# Pairing a minibinder with a winged helix-turn-helix regulator

A glutamate projects from a helix of the target, placing a negative charge beside nonpolar side chains and an exposed strand edge. The target is a winged helix-turn-helix transcriptional regulator from Actinomycetes, and the binder is a 77-residue minibinder. All structures and changes in binding described here are computed, not measured.

Target sequence: MRNDVDPLDLKILLLAVEQPRAGVREYSRRLPVARGTVQARLEKLRRLGVLSGWGPTIDTVALGYATKAYVRLSLSQGVLEEVTARLRRIPEVIEADSTAGDSDMLCVVVARGPENLEEVVQRILTVPGVQRTRSETVLRQRIFRRVHPLLEGLQRESAGTGTASPQAVVENADLD

Starting binder: MRVRISATETNVAVVDIYPDGAVDLRSQNGKRTSAVRFLLTPRFTVVLLRALVRKYRRRAREAAAAGEPAELRVEVQ

The predicted pose of the binder on its target:
Amino acid sequence: MRNDVDPLDLKILLLAVEQPRAGVREYSRRLPVARGTVQARLEKLRRLGVLSGWGPTIDTVALGYATKAYVRLSLSQGVLEEVTARLRRIPEVIEADSTAGDSDMLCVVVARGPENLEEVVQRILTVPGVQRTRSETVLRQRIFRRVHPLLEGLQRESAGTGTASPQAVVENADLD
Amino acid sequence: MRVRISATETNVAVVDIYPDGAVDLRSQNGKRTSAVRFLLTPRFTVVLLRALVRKYRRRAREAAAAGEPAELRVEVQ
């Protein structure tokens, strides 16, 4: 699955995370490789789905959404797709995952304050198929979403034998 | 401190307020239930309580219009 991501790909990913505005020309200079090589590798990484997006990181607190909560949903049987479609219409729901365990979905919700959060939670509760919500407000973000240490770890793995070798990992699991 | 706000037997919010600013809101709307855990200043706790009273007053009016026994009740313990 990831044995087609090689050390040059990892270096490009690290540069892109560290200096996202630098661009292909600067990445080419820093490595160094030809600019066409950088472009081809970025396109490869996009095609593989490894490079899944490129854009600014936006802080919702700075936008005026000072309250954040994890909202767990318990659903009726067989309604997951319908509930997901309805949740997409609620802008304050910025992430939603189906989960194993006691609840069926976990949503990340932002709100302008505690009363607005209650309003959003009630909108979620009124979605057909949602039977119960359980929410916890975020006190403080301690670690923001990041991938740089993960990429550094992969880079160390690829260098750990003194010579790069193909990683032959065959996974035929149907679960993602 | 506990504040119970109700419009009907099945339309109820219970708010537990603790000295450290923790506020637990548990609500029921018919068969549907919700729980939210906050950490709030006293000012924001008052804002939340006032919003809940307004909401449950509206729910009591709606239930009464639909022919159900309904009355806004606010009880403090």

The binder's fourth strand pairs with the target's strand from Gln131 to Thr137, while its helix faces the target helix bearing that glutamate, Glu118. Each variant is compared with the template, the best design so far. Mutations are always in the binder.

## The pairing strand and its surroundings

Would V36I hurt how this binder sticks to the target? No, it is predicted to help. On the fourth strand, Val36 rests against the target's Ser135. Isoleucine, one carbon larger, keeps that contact and also reaches Glu118 and Val121, probably filling space between the target's strand and helix. This variant becomes the template.

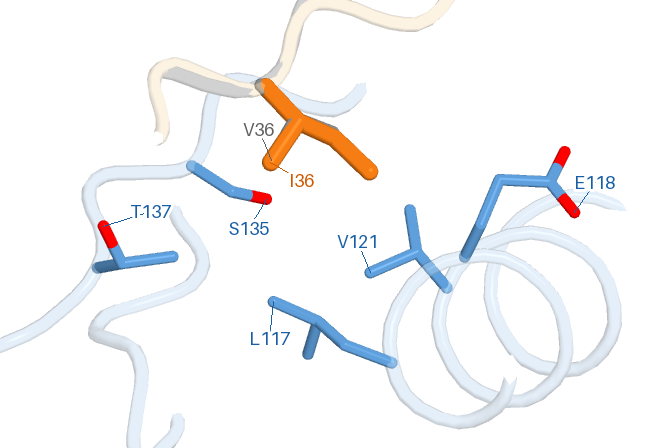
V36I, with the old side chain gray, the new one orange, and target residues including Glu118, Val121 and Ser135 blue. Dashes in these pictures mark polar contacts in a single prediction; only those that persist from model to model count as bonds in the text.

If K31Q were made, would binding suffer? No, it is expected to hold steady. The binder's Lys31 sits in a loop and only grazes the target's Gln131, as does glutamine, so the positive charge appears to add little. The template keeps lysine.

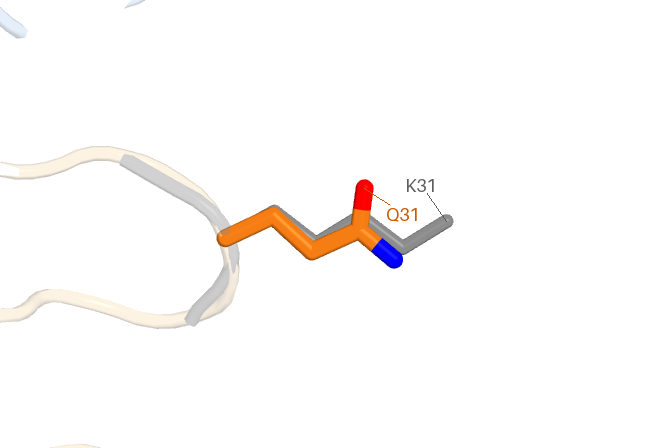
K31Q, with no target residue near enough to draw.

What happens to binding in the F38Q variant? It is predicted to go down. The binder's Phe38, on the pairing strand, lies against the target's Pro114 and Thr137. Glutamine touches both too, but a flexible polar amide presumably covers them less well than an aromatic ring. Phe38 stays.

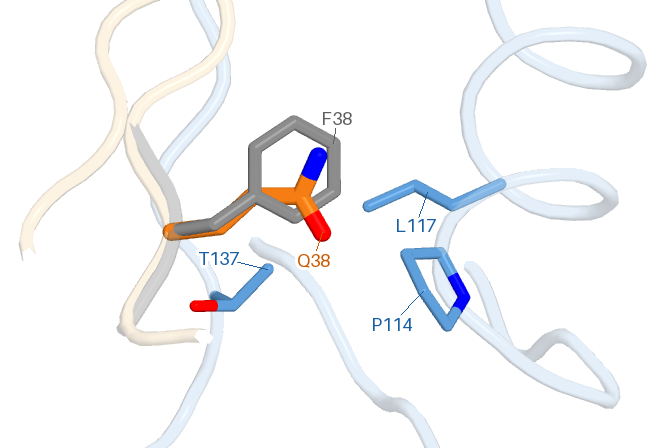
F38Q beside the target's Pro114, Leu117 and Thr137.

Would F38V weaken the binder's hold? Yes, it is predicted to hurt badly. The variant has no reliably modelled placement, so its contacts are unknown. Valine is nonpolar and suits strands, but it is short. Together with the glutamine result, this suggests that covering the target's Pro114 and Thr137 takes both reach and a broad nonpolar surface. The template is unchanged.

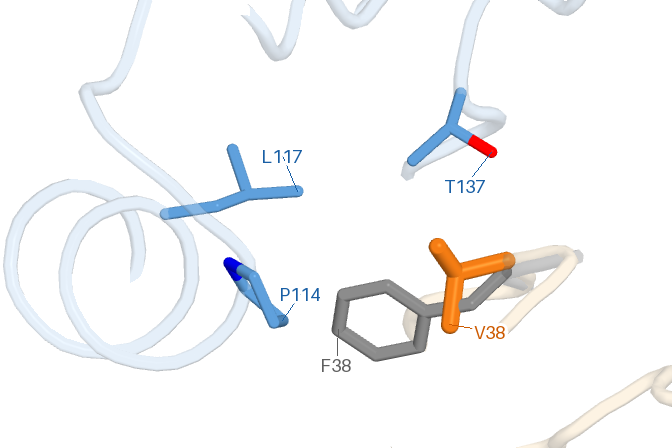
F38V beside the target's Pro114, Leu117 and Thr137.

If I36E were made, would binding suffer? Yes, predicted binding falls sharply. The binder's Ile36 nestles against the target's Glu118, Val121 and Ser135, whereas the glutamate variant cannot be positioned with confidence. A likely cause is the cost of burying a negative charge next to another one. Ile36 is retained.

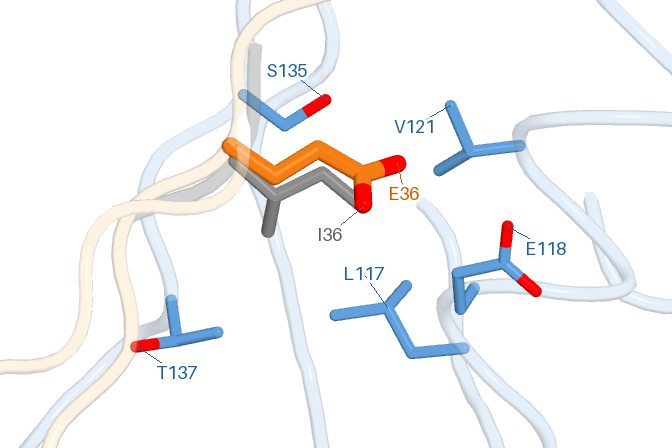
I36E laid onto the template's pose, near the target's Glu118, Val121 and Ser135.

What happens to binding with T33S? It likely stays put, according to the prediction. The binder's Thr33 forms backbone hydrogen bonds with the target's Gln131 and Thr133. Serine preserves them, so threonine's extra methyl group seems dispensable. The template keeps Thr33.

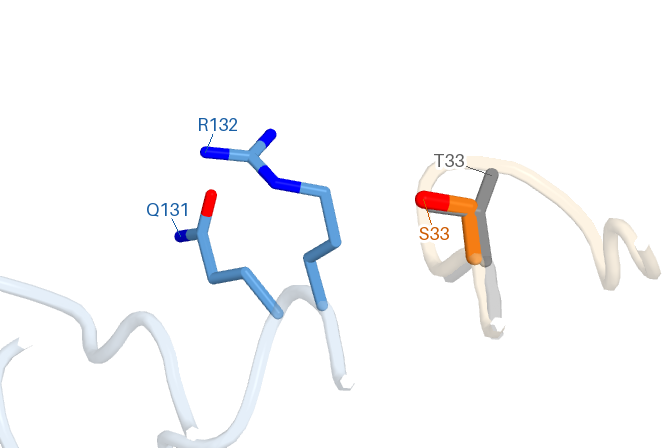
T33S beside the target's Gln131 and Arg132.

## Around the target helix

Would L39S, R54K and K55Y together hurt binding? Yes, a large loss is predicted. In the template, Leu39 on the pairing strand contacts the target's Leu139, while Arg54 and Lys55 on the binder's helix form salt bridges with the target's Glu115 and Glu118, respectively. The variant yields no trustworthy bound arrangement. Lost nonpolar contact, altered charge pairing or tyrosine's bulk could each contribute, and no single mutation can be blamed. None is carried forward.

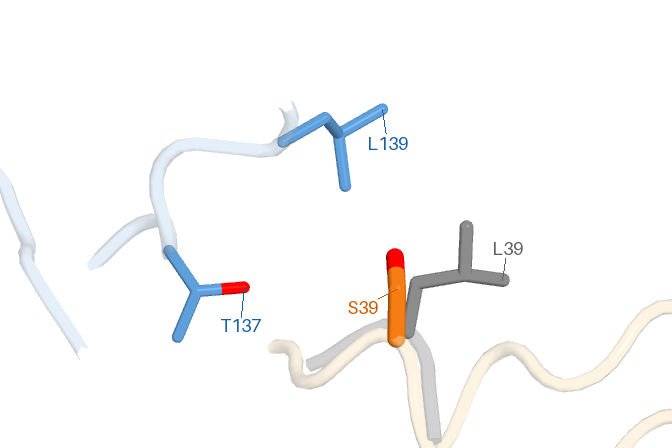
L39S, with the variant laid onto the template's pose, near the target's Thr137 and Leu139.

If K55S were made, would binding suffer? No, modelled binding actually improves. The binder's Lys55 gives up its salt bridge to the target's Glu118, and serine makes no lasting contact. However, the binder's Arg59, a helical turn away, now pairs with Glu118. The smaller side chain may make room for that arginine, so a lost salt bridge is best judged alongside what its neighbours do. Ser55 joins the template.

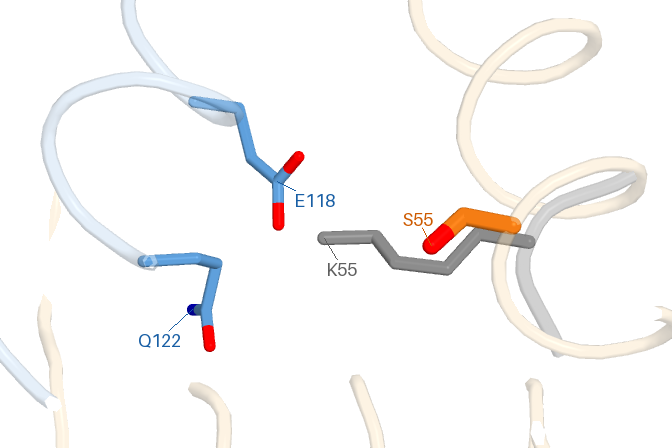
K55S opposite the target's Glu118 and Gln122.

What happens to binding in the N29L variant? It is expected to go up. Asn29, on the binder's third strand, only brushes the target's Thr126. Leucine lightly touches both Leu125 and Thr126, and the binder's Arg59 regains a hydrogen bond to the target's Gln122 seen in the starting design. A better nonpolar match or that indirect change may account for the gain. Leu29 is carried forward.

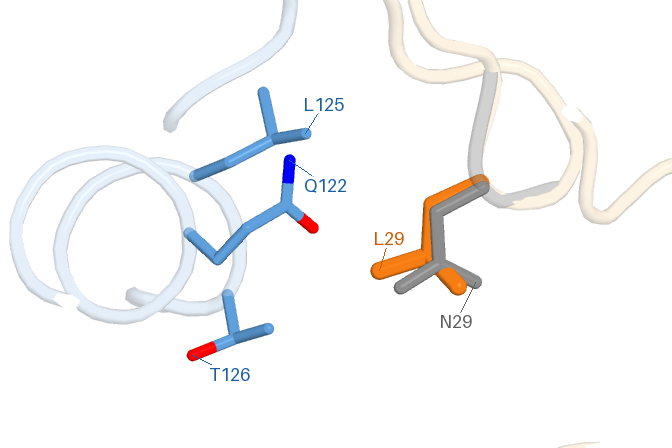
N29L near the target's Gln122, Leu125 and Thr126.

Would L52A hurt how the binder sticks? Yes, it is predicted to. Leu52 reaches from the binder's helix to the target's Glu118, whose side chain offers nonpolar carbons below its charged tip. Alanine appears too short to maintain the contact. The binder's Arg32 also stops resting against the target's Gln131. Leu52 stays.

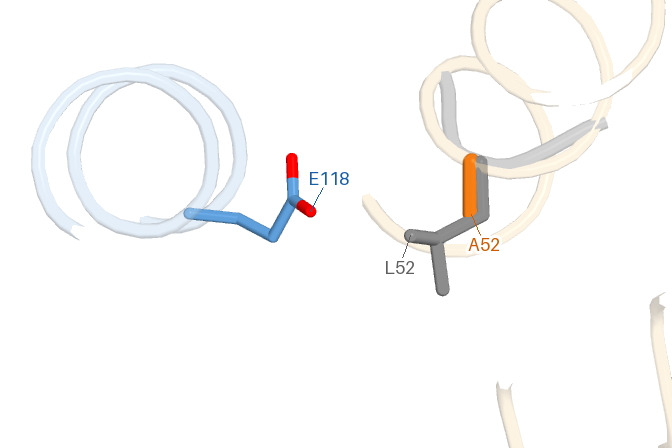
L52A opposite the target's Glu118.

If R59E were made, would binding suffer? Yes, computed binding weakens. Arg59 on the binder's helix hydrogen-bonds to the target's Gln122, while glutamate finds no steady partner. The reversed charge may also be repelled by the target's nearby Glu118. The template keeps arginine.

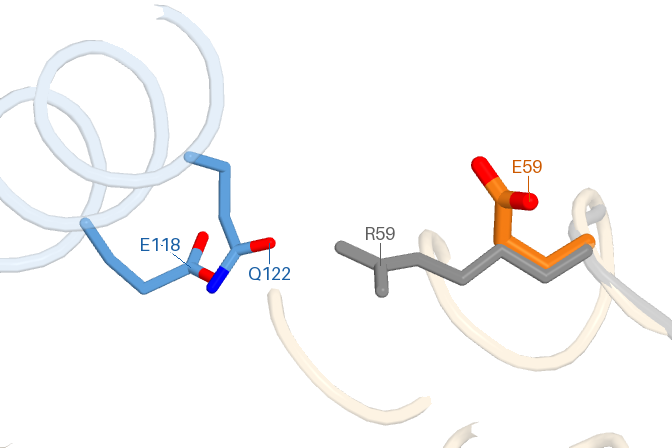
R59E opposite the target's Glu118 and Gln122.

What happens to binding with L29Y? It is predicted to drop. The binder's Leu29 skims the target's Leu125 and Thr126, whereas tyrosine settles more firmly against Thr126 alone. The contacts do not clearly explain the loss, though leucine's advantage over both asparagine and tyrosine suggests a preference for a medium-sized nonpolar side chain. Leu29 remains.

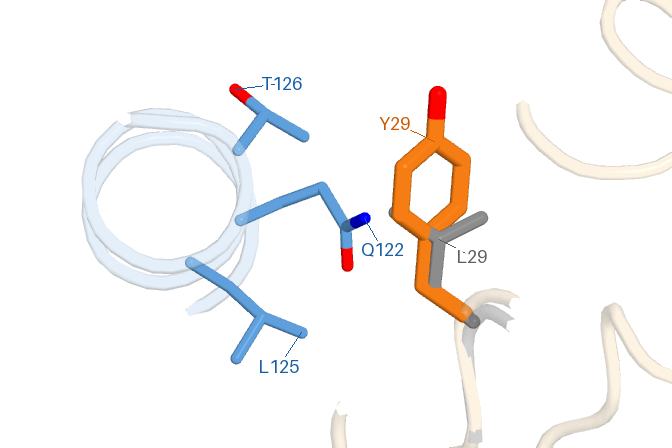
L29Y near the target's Gln122, Leu125 and Thr126.

## Across the shared sheet

Would combining L25H, A35E and R37L hurt binding? No, the prediction is that it helps. On the binder's third strand, His25 lies against the target's Glu118, as leucine does. On the fourth, Glu35 keeps the backbone bonds to the target's Thr133 and Ser135 and adds a salt bridge with Arg134. The binder's Leu37 preserves arginine's backbone bonds to the target's Ser135 and Thr137. The new charge pair is a plausible contributor, but no variant isolates it. All three mutations enter the template.

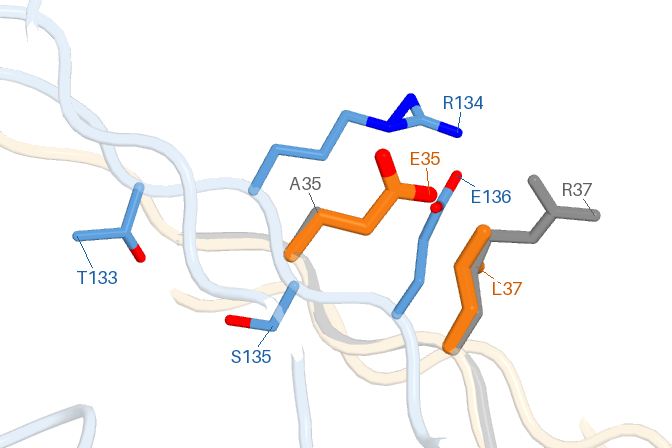
R37L and A35E alongside the target's Thr133, Arg134, Ser135 and Glu136.

If L37M were made, would binding suffer? No, predicted binding holds steady. Methionine retains the backbone bonds to the target's Ser135 and Thr137 and adds contact with Glu136, to no evident benefit. This binder position seems to work mainly through its backbone. Leu37 stays.

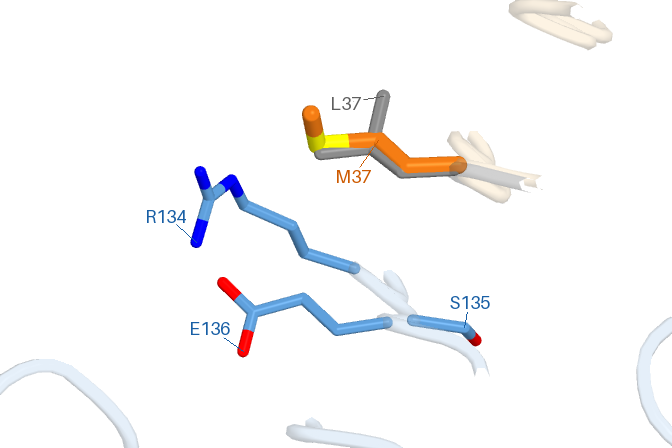
L37M alongside the target's Arg134, Ser135 and Glu136.

## The rim of the interface

What happens to binding in the F44E variant? It is expected to stay about the same. Phe44 on the binder's helix touches the target's Pro114, and glutamate makes no persistent contact. Meanwhile, the binder's Leu48 gains contact with the target's Glu115, which may offset the loss. The template keeps Phe44.

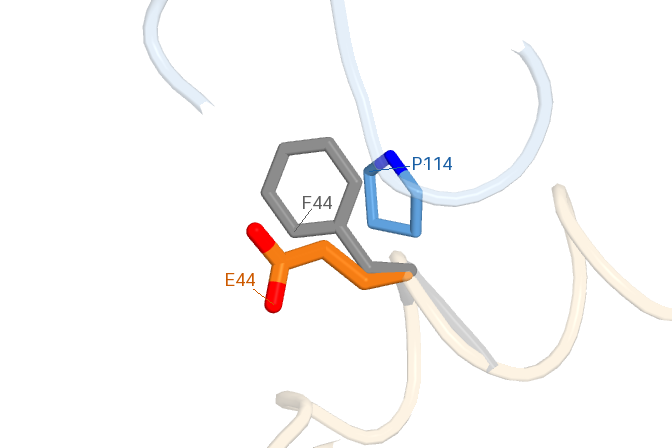
F44E near the target's Pro114.

Would K31D loosen the binder's hold? No, no real effect is predicted. Aspartate, like lysine, scarcely reaches the target's Gln131. Positive, neutral and negative side chains fare alike, suggesting that this loop position lies outside the working interface. Lys31 remains.

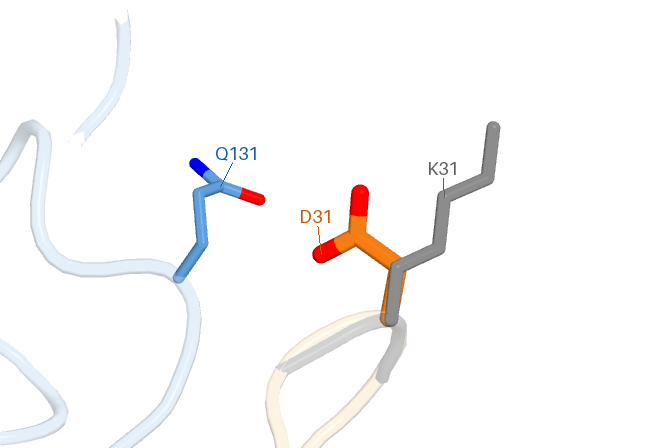
K31D near the target's Gln131.

## The whole interface

The best design carries L25H, N29L, A35E, V36I, R37L and K55S. It is predicted to bind far better than the starting binder, and its interface is modelled with confidence.

Final binder: MRVRISATETNVAVVDIYPDGAVDHRSQLGKRTSEILFLLTPRFTVVLLRALVRSYRRRAREAAAAGEPAELRVEVQ

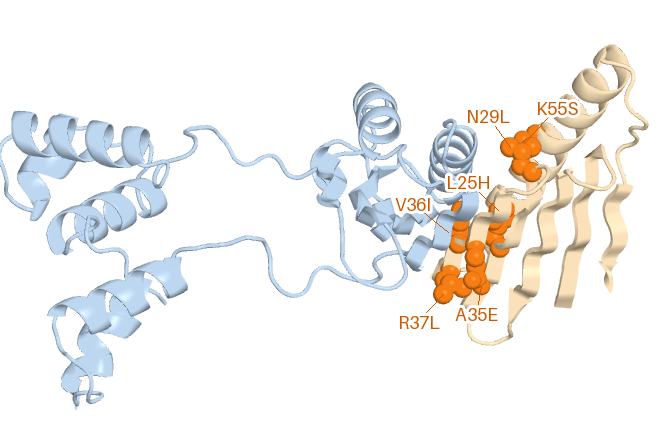
The final complex, with the target pale blue, the binder pale orange, and side chains that differ from the start shown as orange spheres.

The predictions favor a binder that pairs with the target's strand through the backbone at positions 33, 35 and 37, with well-fitted nonpolar side chains alongside. Isoleucine at 36 spans the target's strand and helix, and phenylalanine at 38 covers the target's Pro114 and Thr137. Glutamate at 35 complements the target's Arg134, although its support comes only from a combined variant.

Against the target helix, the predictions favor leucine at binder positions 29 and 52, a small serine at 55, and arginine at 59 within reach of the target's Glu118 and Gln122. Binder positions 31, 33, 37 and 44 tolerate the substitutions tried. The changes to avoid are a negative charge at 36 or 59, a short or polar side chain at 38, a truncated one at 52, tyrosine at 29, and the combination of L39S, R54K and K55Y.